The target is an HMA domain-containing protein from Phytohabitans suffuscus.

Target sequence: MPAAFSLTVAGMTTAFTAMDVVSIVENLPGVHRAQASVPAGRVVVDADPAGIDPHTLAAVLTTAGYPSLLEQP

Starting nanobody (VHH), numbered sequentially along the chain: EVQLVESGGGLVQPGGSLRLSCAASGYTSGILAMGWYRQAPGKGREFVAAISRGGRTAYADSVKGRFTISRDNSKNTVYLQMNSLRAEDTAVYYCAALARLGGPTEYWGQGTQVTVSS

A model of the two together, with the target as the first chain:
């Protein structure tokens, strides 16, 4: 079943960094789409939790240089 | 380091077209996205368009349908085709690139003037 996961993303301060964040996340298996907000410092990810652990989203972005935390629902 | 060089700016009449180019040199293997910002006199820099290494594009609402960004990866060059130009498009256009050098880092060109005037 698809679900939406919200993450706080540090360092996503321009359209370029937002584009990079979305690209990273949308290339992960189980992710359908991602939508970034630079003013909010947040990305919302539509994904199938059977296909990807939501904590993997935060770990991958953090490794890419965007320190990230999965937000509580 | 990444160096960016813009060209193609100039004076054009309303409704006209220009094509900007930006060539990247230096550490180009780390470039993740390239694109353009612009700055009109007395205003802040405004995002115009970007293209990722994979070919994804993004545009400011004010230029959608009129501007097209493209990339030639073999030359590390991006192009901005600007059609149906208006007076409000008058600005210095800056090429910009996002590169990963330990973490994401943005680089900027020196800018090229675009003037849309009768």
């Amino acid at each position: 079943m698809p679900a939406a996961f919200s993450l706080t993303v540090a360092g996503m301060t321009t359209a370029f960094t937002a584009m990079d964040v979305v690209s990273i996340v949308e290339n992960l298996p189980g992710v359908h789409r991602a939508q970034a907000s630079v003013p909010a410092g947040r990305v919302v990810v539509d994904a199938d939790p059977a296909g990807i652990d939501p904590h993997t989203l935060a770990a991958v972005l953090t490794t890419a240089g965007y320190p990230s935390l999965l937000e509580q629902p | 380091e990444v160096q960016l060089v813009e060209s193609g700016g100039g004076l054009v009449q309303p409704g006209g077209s220009l094509r900007l180019s930006c060539a990247a040199s230096g550490y180009t293997s780390g470039i993740l996205a390239m694109g353009w910002y612009r700055q009109a006199p007395g205003k802040g820099r405004e995002f115009v368009a970007a293209i990722s290494r994979g070919g994804r594009t993004a545009y400011a609402d004010s230029v959608k349908g009129r501007f097209t960004i493209s990339r030639d990866n073999s030359k590390n060059t991006v192009y901005l085709q600007m059609n149906s130009l208006r007076a409000e498009d008058t600005a210095v256009y800056y090429c910009a690139a996002l590169a990963r050098l330990g973490g994401p880092t943005e680089y900027w060109g020196q800018g090229t003037q675009v003037t849309v005037s009768s």

All structures and effects on binding described here come from computational prediction, and none from a laboratory measurement.

Round 1 makes the replacement Ala33Ile in the binder's CDR1. The variant is predicted to bind the target much more tightly than the starting design. Alanine only grazes the target's Phe16, whereas isoleucine packs against Phe16, Met19 and Asp20, all helical residues. The larger, branched hydrocarbon probably fills space that a methyl group leaves empty, burying nonpolar surface. This variant becomes the reference, the design on which later replacements are made and against which they are judged.

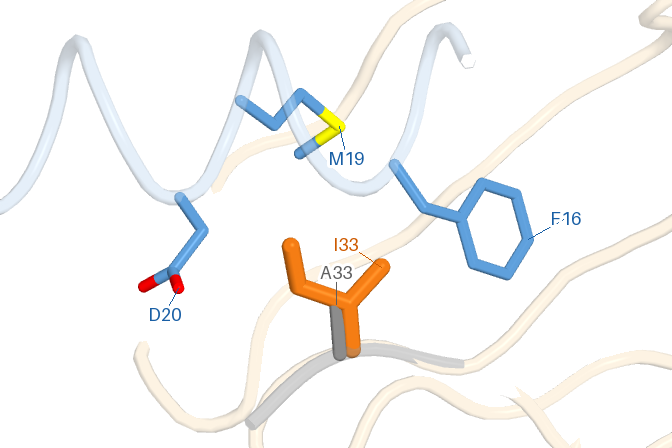
Ala33Ile beside the target's Phe16, Met19 and Asp20, with the old side chain in gray, the new one in orange and target residues in blue. Each close-up shows one of several predicted models, with close polar atoms joined by dashes; a bond that most other predictions lack is treated as absent in the text.

Round 2 tries Gly35Ile, also in CDR1. The calculations indicate that it strongly disfavors complex formation. Gly35 lies just within reach of the target's Phe16, and with isoleucine there the binder has no reliable placement on the target. A plausible reading is that the aromatic ring needs the room that glycine leaves open. The reference stays.

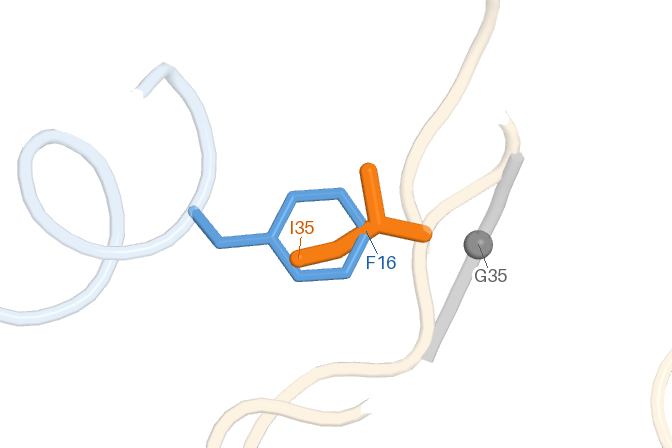
Gly35Ile near the target's Phe16, with the variant laid onto the earlier design's pose.

Round 3 tests Ala96Phe in CDR3. The replacement is predicted to weaken binding greatly. Ala96 rests against the target's Phe16, while the phenylalanine variant yields no dependable complex. Aromatic rings can pair well, but only if both fit, and here the new ring probably competes for the space the target's ring occupies. Ala96 is retained.

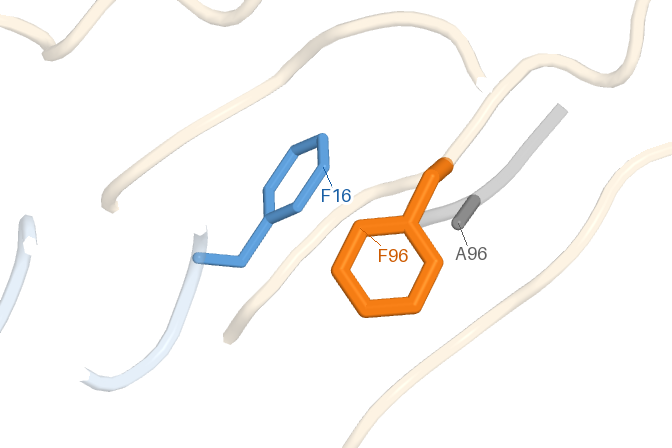
Ala96Phe with the target's Phe16.

Round 4 combines Gly30Ser and Leu32Ile in CDR1 with Ala58Glu in CDR2. Against the reference, predicted binding is stronger. Position 30 makes no lasting target contact with either side chain. Ile32 packs against the target's Asp20, which leucine only brushed, and Glu58 lies against the target's Met19, which alanine hardly reached. The binder's framework residue Tyr37 also gains hydrogen bonds to the backbone of the target's Ala15 and Phe16. Closer packing may explain the gain, though no single replacement can be credited. All three enter the reference.

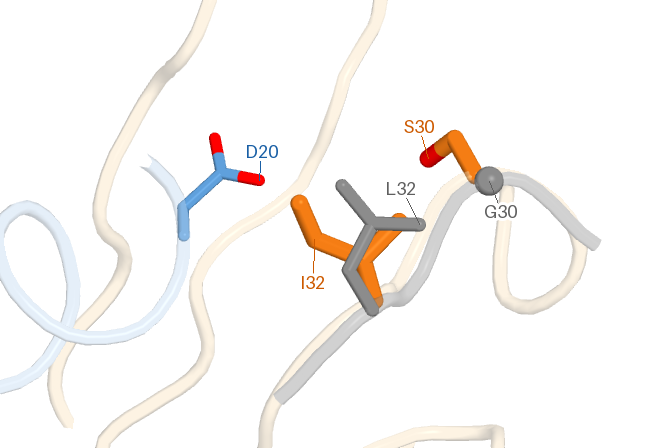
Leu32Ile and Gly30Ser, shown with the target's Asp20.

Round 5 introduces Pro104Phe in CDR3. Compared with the reference, this binder shows a large loss of predicted affinity. Proline sits against the target's loop residues Gly65 and Tyr66. Phenylalanine keeps Tyr66 and reaches the target's Gly11 and Thr17, but leaves Gly65. Since proline restricts backbone rotation, its removal may loosen CDR3 in a way the new contacts cannot repay. The reference keeps Pro104.

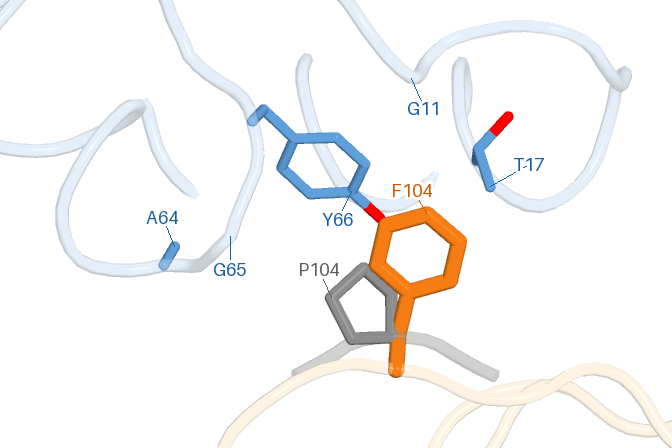
Pro104Phe among the target's Gly11, Thr17, Ala64, Gly65 and Tyr66.

Round 6 makes the replacement Arg100Lys in CDR3. The modelled complex is about as tight as that of the reference. Arginine forms a salt bridge with the target's Asp20 and a hydrogen bond to the backbone of its Ala64. Lysine preserves the positive charge and the salt bridge but drops the hydrogen bond, which therefore seems to contribute little. Arg100 stays.

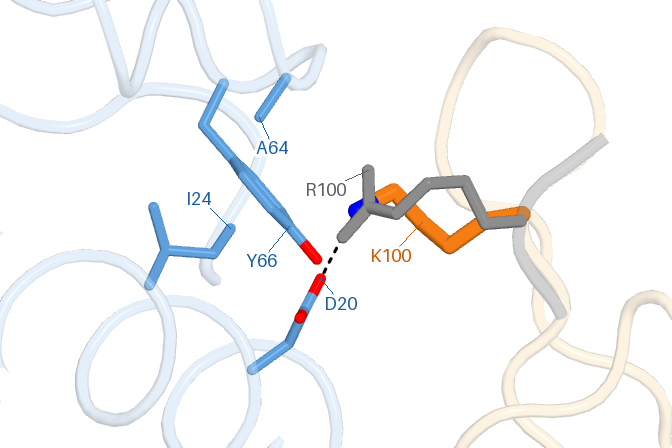
Arg100Lys with the target's Asp20, Ile24, Ala64 and Tyr66.

Round 7 tries Ala96Gly. The calculations indicate that it favors complex formation. Glycine has only marginal contact with the target's Phe16, against which alanine packed, and the surrounding contacts shift. The binder's framework Trp108 now meets Phe16, while its Phe47 loses contact with that residue and its Tyr37 loses the hydrogen bond to the Phe16 backbone. Removing the methyl group may let the ring settle into a better position beside the tryptophan. Gly96 joins the reference.

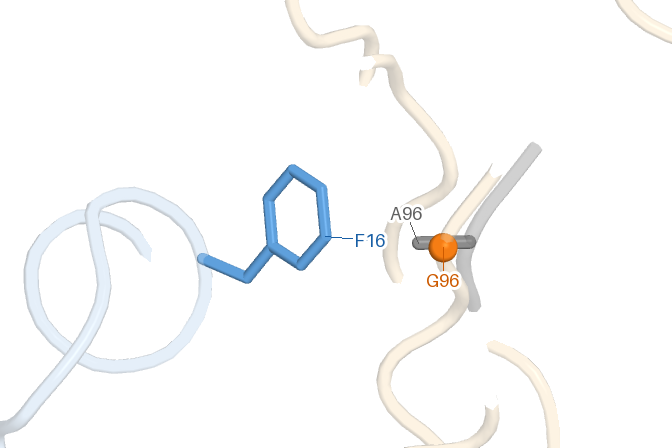
Ala96Gly with the target's Phe16.

Round 8 combines Ile33Val in CDR1 with Gly96Ala and Gly102Pro in CDR3. Together they weaken predicted binding. Val33 still packs against the target's Phe16 and Met19 but no longer against Asp20. Ala96 restores its own contact with Phe16, which again meets the binder's Phe47 instead of Trp108. Position 102 has no steady target contact before or after. The loss agrees with the earlier preferences for Ile33 and Gly96, but cannot be divided among the replacements. None is kept.

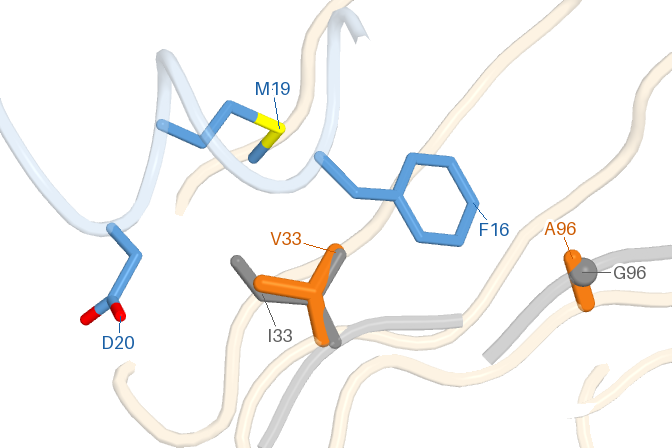
Ile33Val and Gly96Ala with the target's Phe16, Met19 and Asp20.

Round 9 tests Gly102Arg. Against the reference, predicted binding is roughly equivalent. Neither glycine nor arginine makes a persistent contact with the target. The long, charged side chain probably points into solvent, where it is tolerated but has no partner. The reference keeps Gly102.

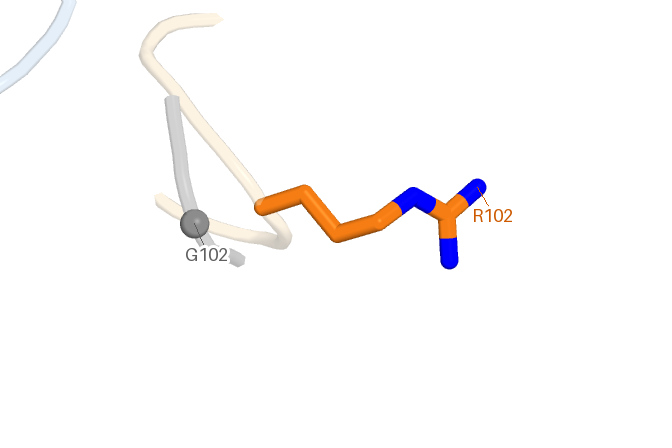
Gly102Arg, with no target residue close enough to be drawn.

Round 10 introduces Arg100Leu. Compared with the reference, this binder shows essentially no change in predicted affinity. Leucine can form neither the salt bridge with the target's Asp20 nor the hydrogen bond to its Ala64, and only skims Asp20. Taken with the lysine result, this suggests that the charge pair adds little overall, perhaps because pairing charges means giving up favorable contacts with water. Arg100 remains in place.

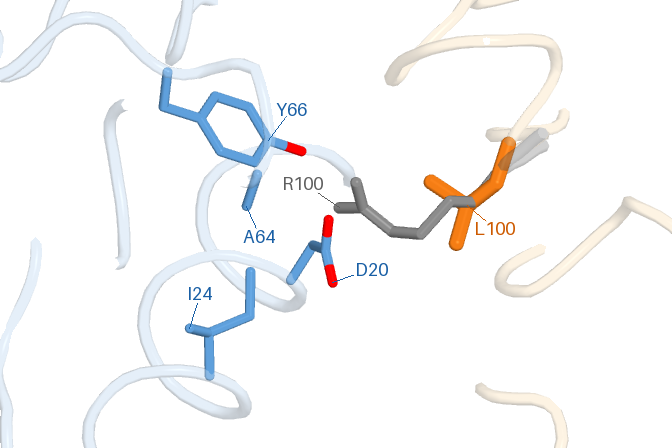
Arg100Leu with the target's Asp20, Ile24, Ala64 and Tyr66.

Round 11 makes the replacement Pro104Thr. The variant is predicted to bind less tightly than the reference. Threonine holds on to the target's Tyr66 but loses proline's contact with Gly65. A small polar residue and a large aromatic one have now both fallen short, which points to proline's particular shape or rigidity more than to its size. The reference is unchanged.

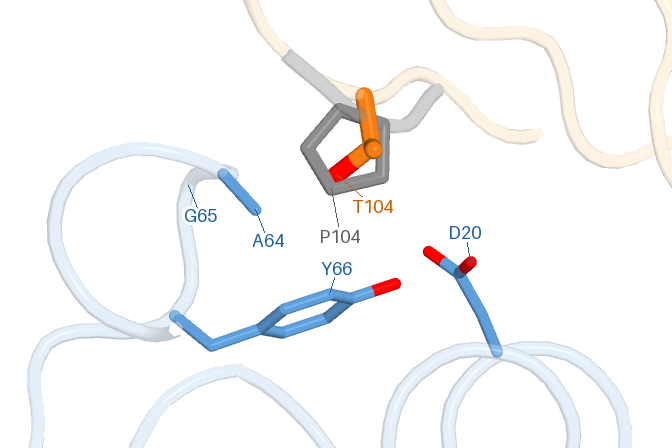
Pro104Thr with the target's Asp20, Ala64, Gly65 and Tyr66.

Round 12 tries Gly35Met. The calculations indicate that it heavily disfavors complex formation. In place of glycine's faint contact with the target's Phe16, there is no trustworthy bound arrangement. Methionine is unbranched and more flexible than isoleucine, yet it fares similarly, so the likely obstacle is side-chain volume itself. Gly35 stays.

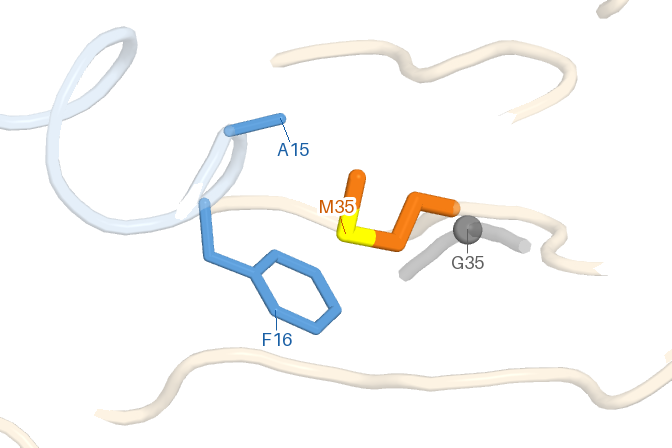
Gly35Met near the target's Ala15 and Phe16.

Round 13 tests Glu106Phe in CDR3. The replacement sharply weakens predicted binding. Glutamate both packs against the target's loop residue Thr14 and hydrogen-bonds to it. Phenylalanine touches Thr14, Phe16 and Thr17, but its ring cannot supply that bond, and the target's Phe16 exchanges the binder's Trp108 for Phe47. The lost polar pairing, the disturbed packing around Phe16, or both may outweigh the broader contact. Glu106 is retained.

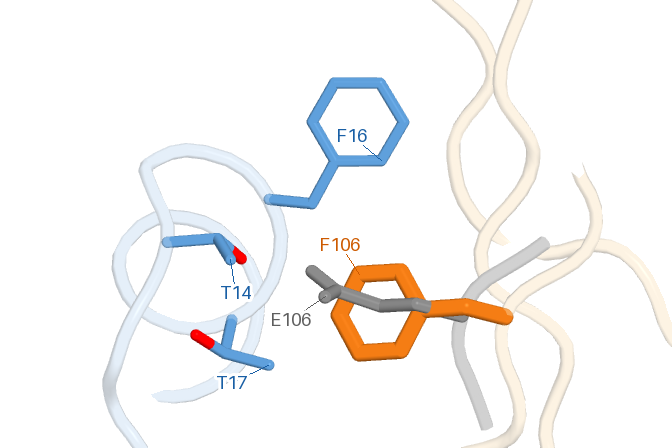
Glu106Phe with the target's Thr14, Phe16 and Thr17.

Round 14 introduces Gly96Gln. Against the reference, predicted binding is far weaker. Glutamine packs against the target's Phe16, which glycine scarcely meets, but that ring again trades the binder's Trp108 for Phe47. The binder's Glu106 also stops packing against the target's Thr14. As with alanine and phenylalanine, a side chain at position 96 appears to crowd the site, and burying a polar amide may add to the cost. The reference keeps Gly96.

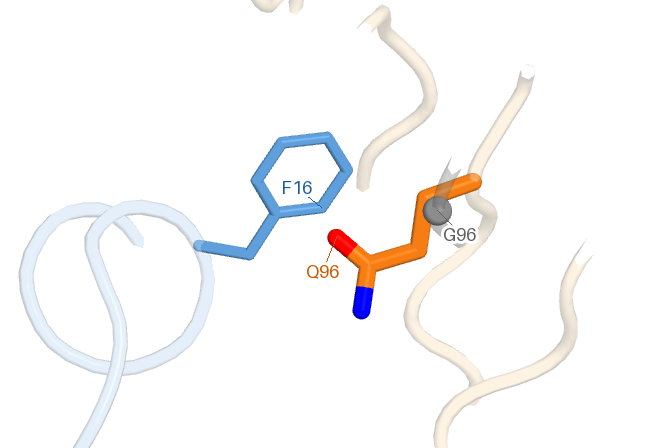
Gly96Gln with the target's Phe16.

Round 15 combines Leu98Pro, Arg100Tyr and Pro104Leu, all in CDR3. Compared with the reference, this binder shows a large loss of predicted affinity. In the reference, Leu98 packs against the target's Phe16, Thr17 and Asp20, Arg100 bonds to Asp20 and Ala64, and Pro104 covers Gly65 and Tyr66. The variant cannot be positioned with confidence, so its contacts offer no explanation. Adding one proline and removing another could reshape the loop, but the individual effects are unresolved. The set is discarded.

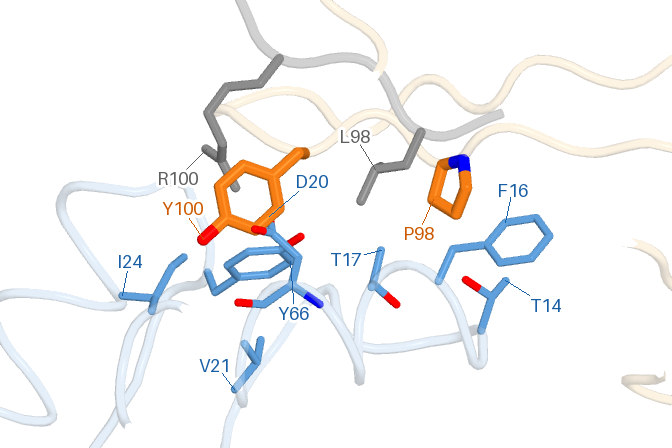
Arg100Tyr and Leu98Pro laid onto the earlier design's pose, near target residues including Phe16, Thr17, Asp20 and Tyr66.

Round 16 returns to Pro104Phe, now on the reference carrying Gly96. The modelled complex is less tight than that of the reference. This time phenylalanine keeps proline's contacts with the target's Gly65 and Tyr66 and adds Thr17, so lost contact does not account for the result. The penalty is milder than in round 5, and again consistent with proline helping to shape CDR3. Pro104 stays.

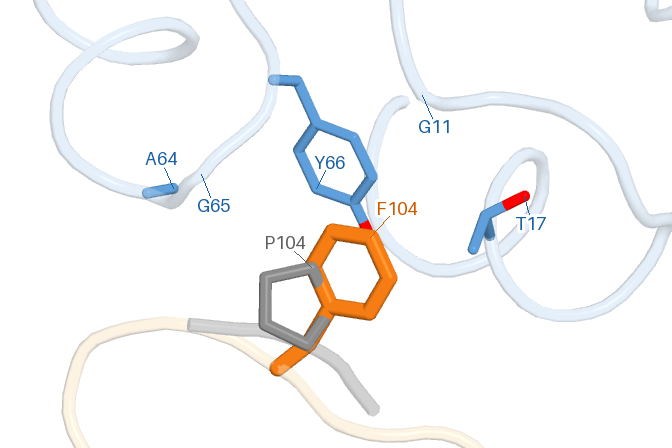
Pro104Phe with the target's Gly11, Thr17, Ala64, Gly65 and Tyr66.

Round 17 tries Gly35Lys. The calculations indicate that it strongly disfavors complex formation. Glycine's slight contact with the target's Phe16 again gives way to an uncertain placement of the binder. Burying a charge beside the ring could be costly, but uncharged isoleucine and methionine fare similarly, so lack of room is the simpler inference. The reference keeps Gly35.

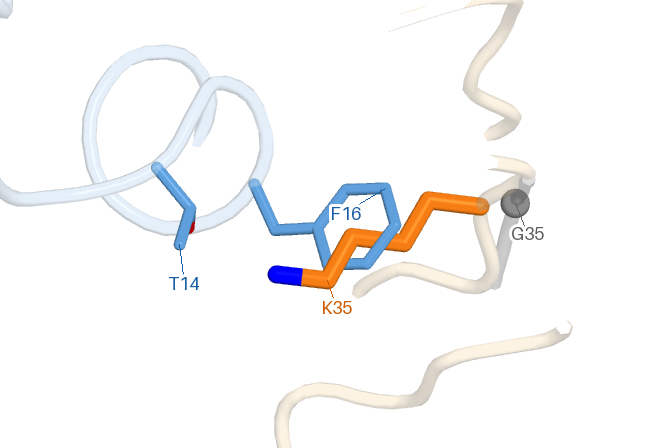
Gly35Lys near the target's Thr14 and Phe16, with the variant laid onto the earlier design's pose.

Round 18 combines Ile32Asn in CDR1 with Gly96Arg and Leu98Asn in CDR3. Together they greatly weaken predicted binding. Asn32 swaps packing against the target's Asp20 for hydrogen bonds to Asp20 and Ser23. Arg96 presses against the target's Phe16, where glycine left room. Asn98 keeps Phe16 and hydrogen-bonds to Asp20, but loses leucine's packing against Thr17 and Asp20. The binder's Tyr37 also loses its bond to the target's Ala15 backbone, and its Glu106 lets go of Thr14. The new hydrogen bonds apparently cannot offset crowding and lost packing, though no replacement is isolated. None is carried forward.

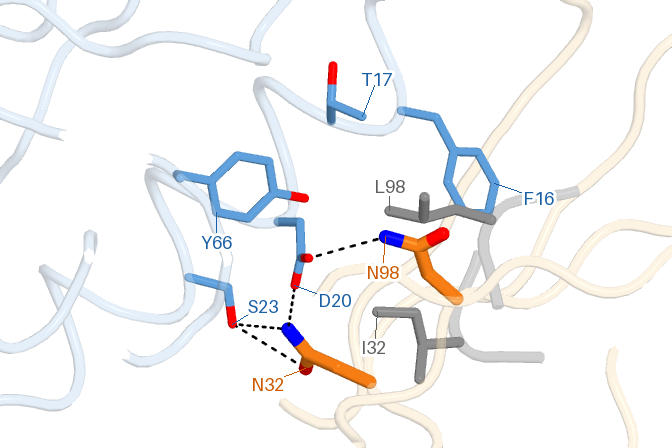
Leu98Asn and Ile32Asn with the target's Phe16, Thr17, Asp20, Ser23 and Tyr66.

The best design overall is the reference established in round 7, carrying Gly30Ser, Leu32Ile, Ala33Ile, Ala58Glu and Ala96Gly. Its interface is modelled with confidence, and it is predicted to bind far better than the starting nanobody.

Final sequence: EVQLVESGGGLVQPGGSLRLSCAASGYTSSIIIMGWYRQAPGKGREFVAAISRGGRTEYADSVKGRFTISRDNSKNTVYLQMNSLRAEDTAVYYCGALARLGGPTEYWGQGTQVTVSS

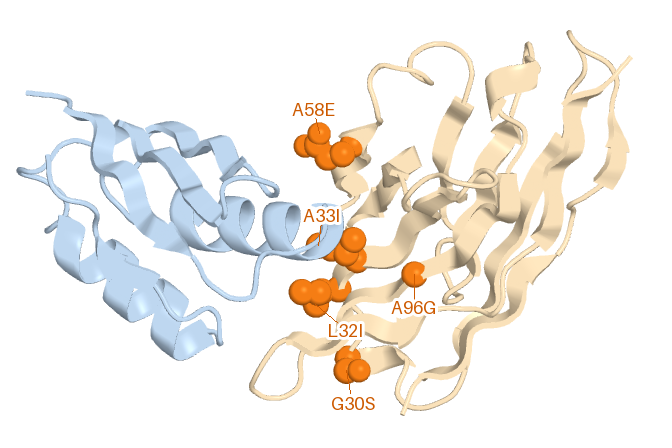
The whole final complex, with the target in pale blue, the binder in pale orange and side chains that differ from the start as orange spheres.

The predictions favor a binder that gives the target's Phe16 a roomy, nonpolar pocket. The binder's Ile33, Tyr37, Ala50, Leu98 and Trp108 line it, while glycines at 35 and 96 appear to leave space for the ring. Along the same target helix, Ile33 has the clearest individual support, covering Met19 and Asp20 as well. The binder's Ile32 and Glu58 extend that packing, although they were only favored as part of a group.

Around this core, the predictions favor Glu106 as a hydrogen-bonding partner for the target's Thr14, and proline at 104 against its Gly65 and Tyr66. The binder's Tyr37 bonds to the target's Ala15 backbone, Phe47 packs against Ala15, and Arg56 forms a salt bridge with the target's Glu26, but these binder residues were never varied. Position 100 accepts arginine, lysine or leucine, so its salt bridge with the target's Asp20 seems optional, and position 102 tolerates arginine. The changes to avoid, according to the predictions, are added bulk at 35 or 96, replacement of Pro104, and an aromatic ring in place of Glu106.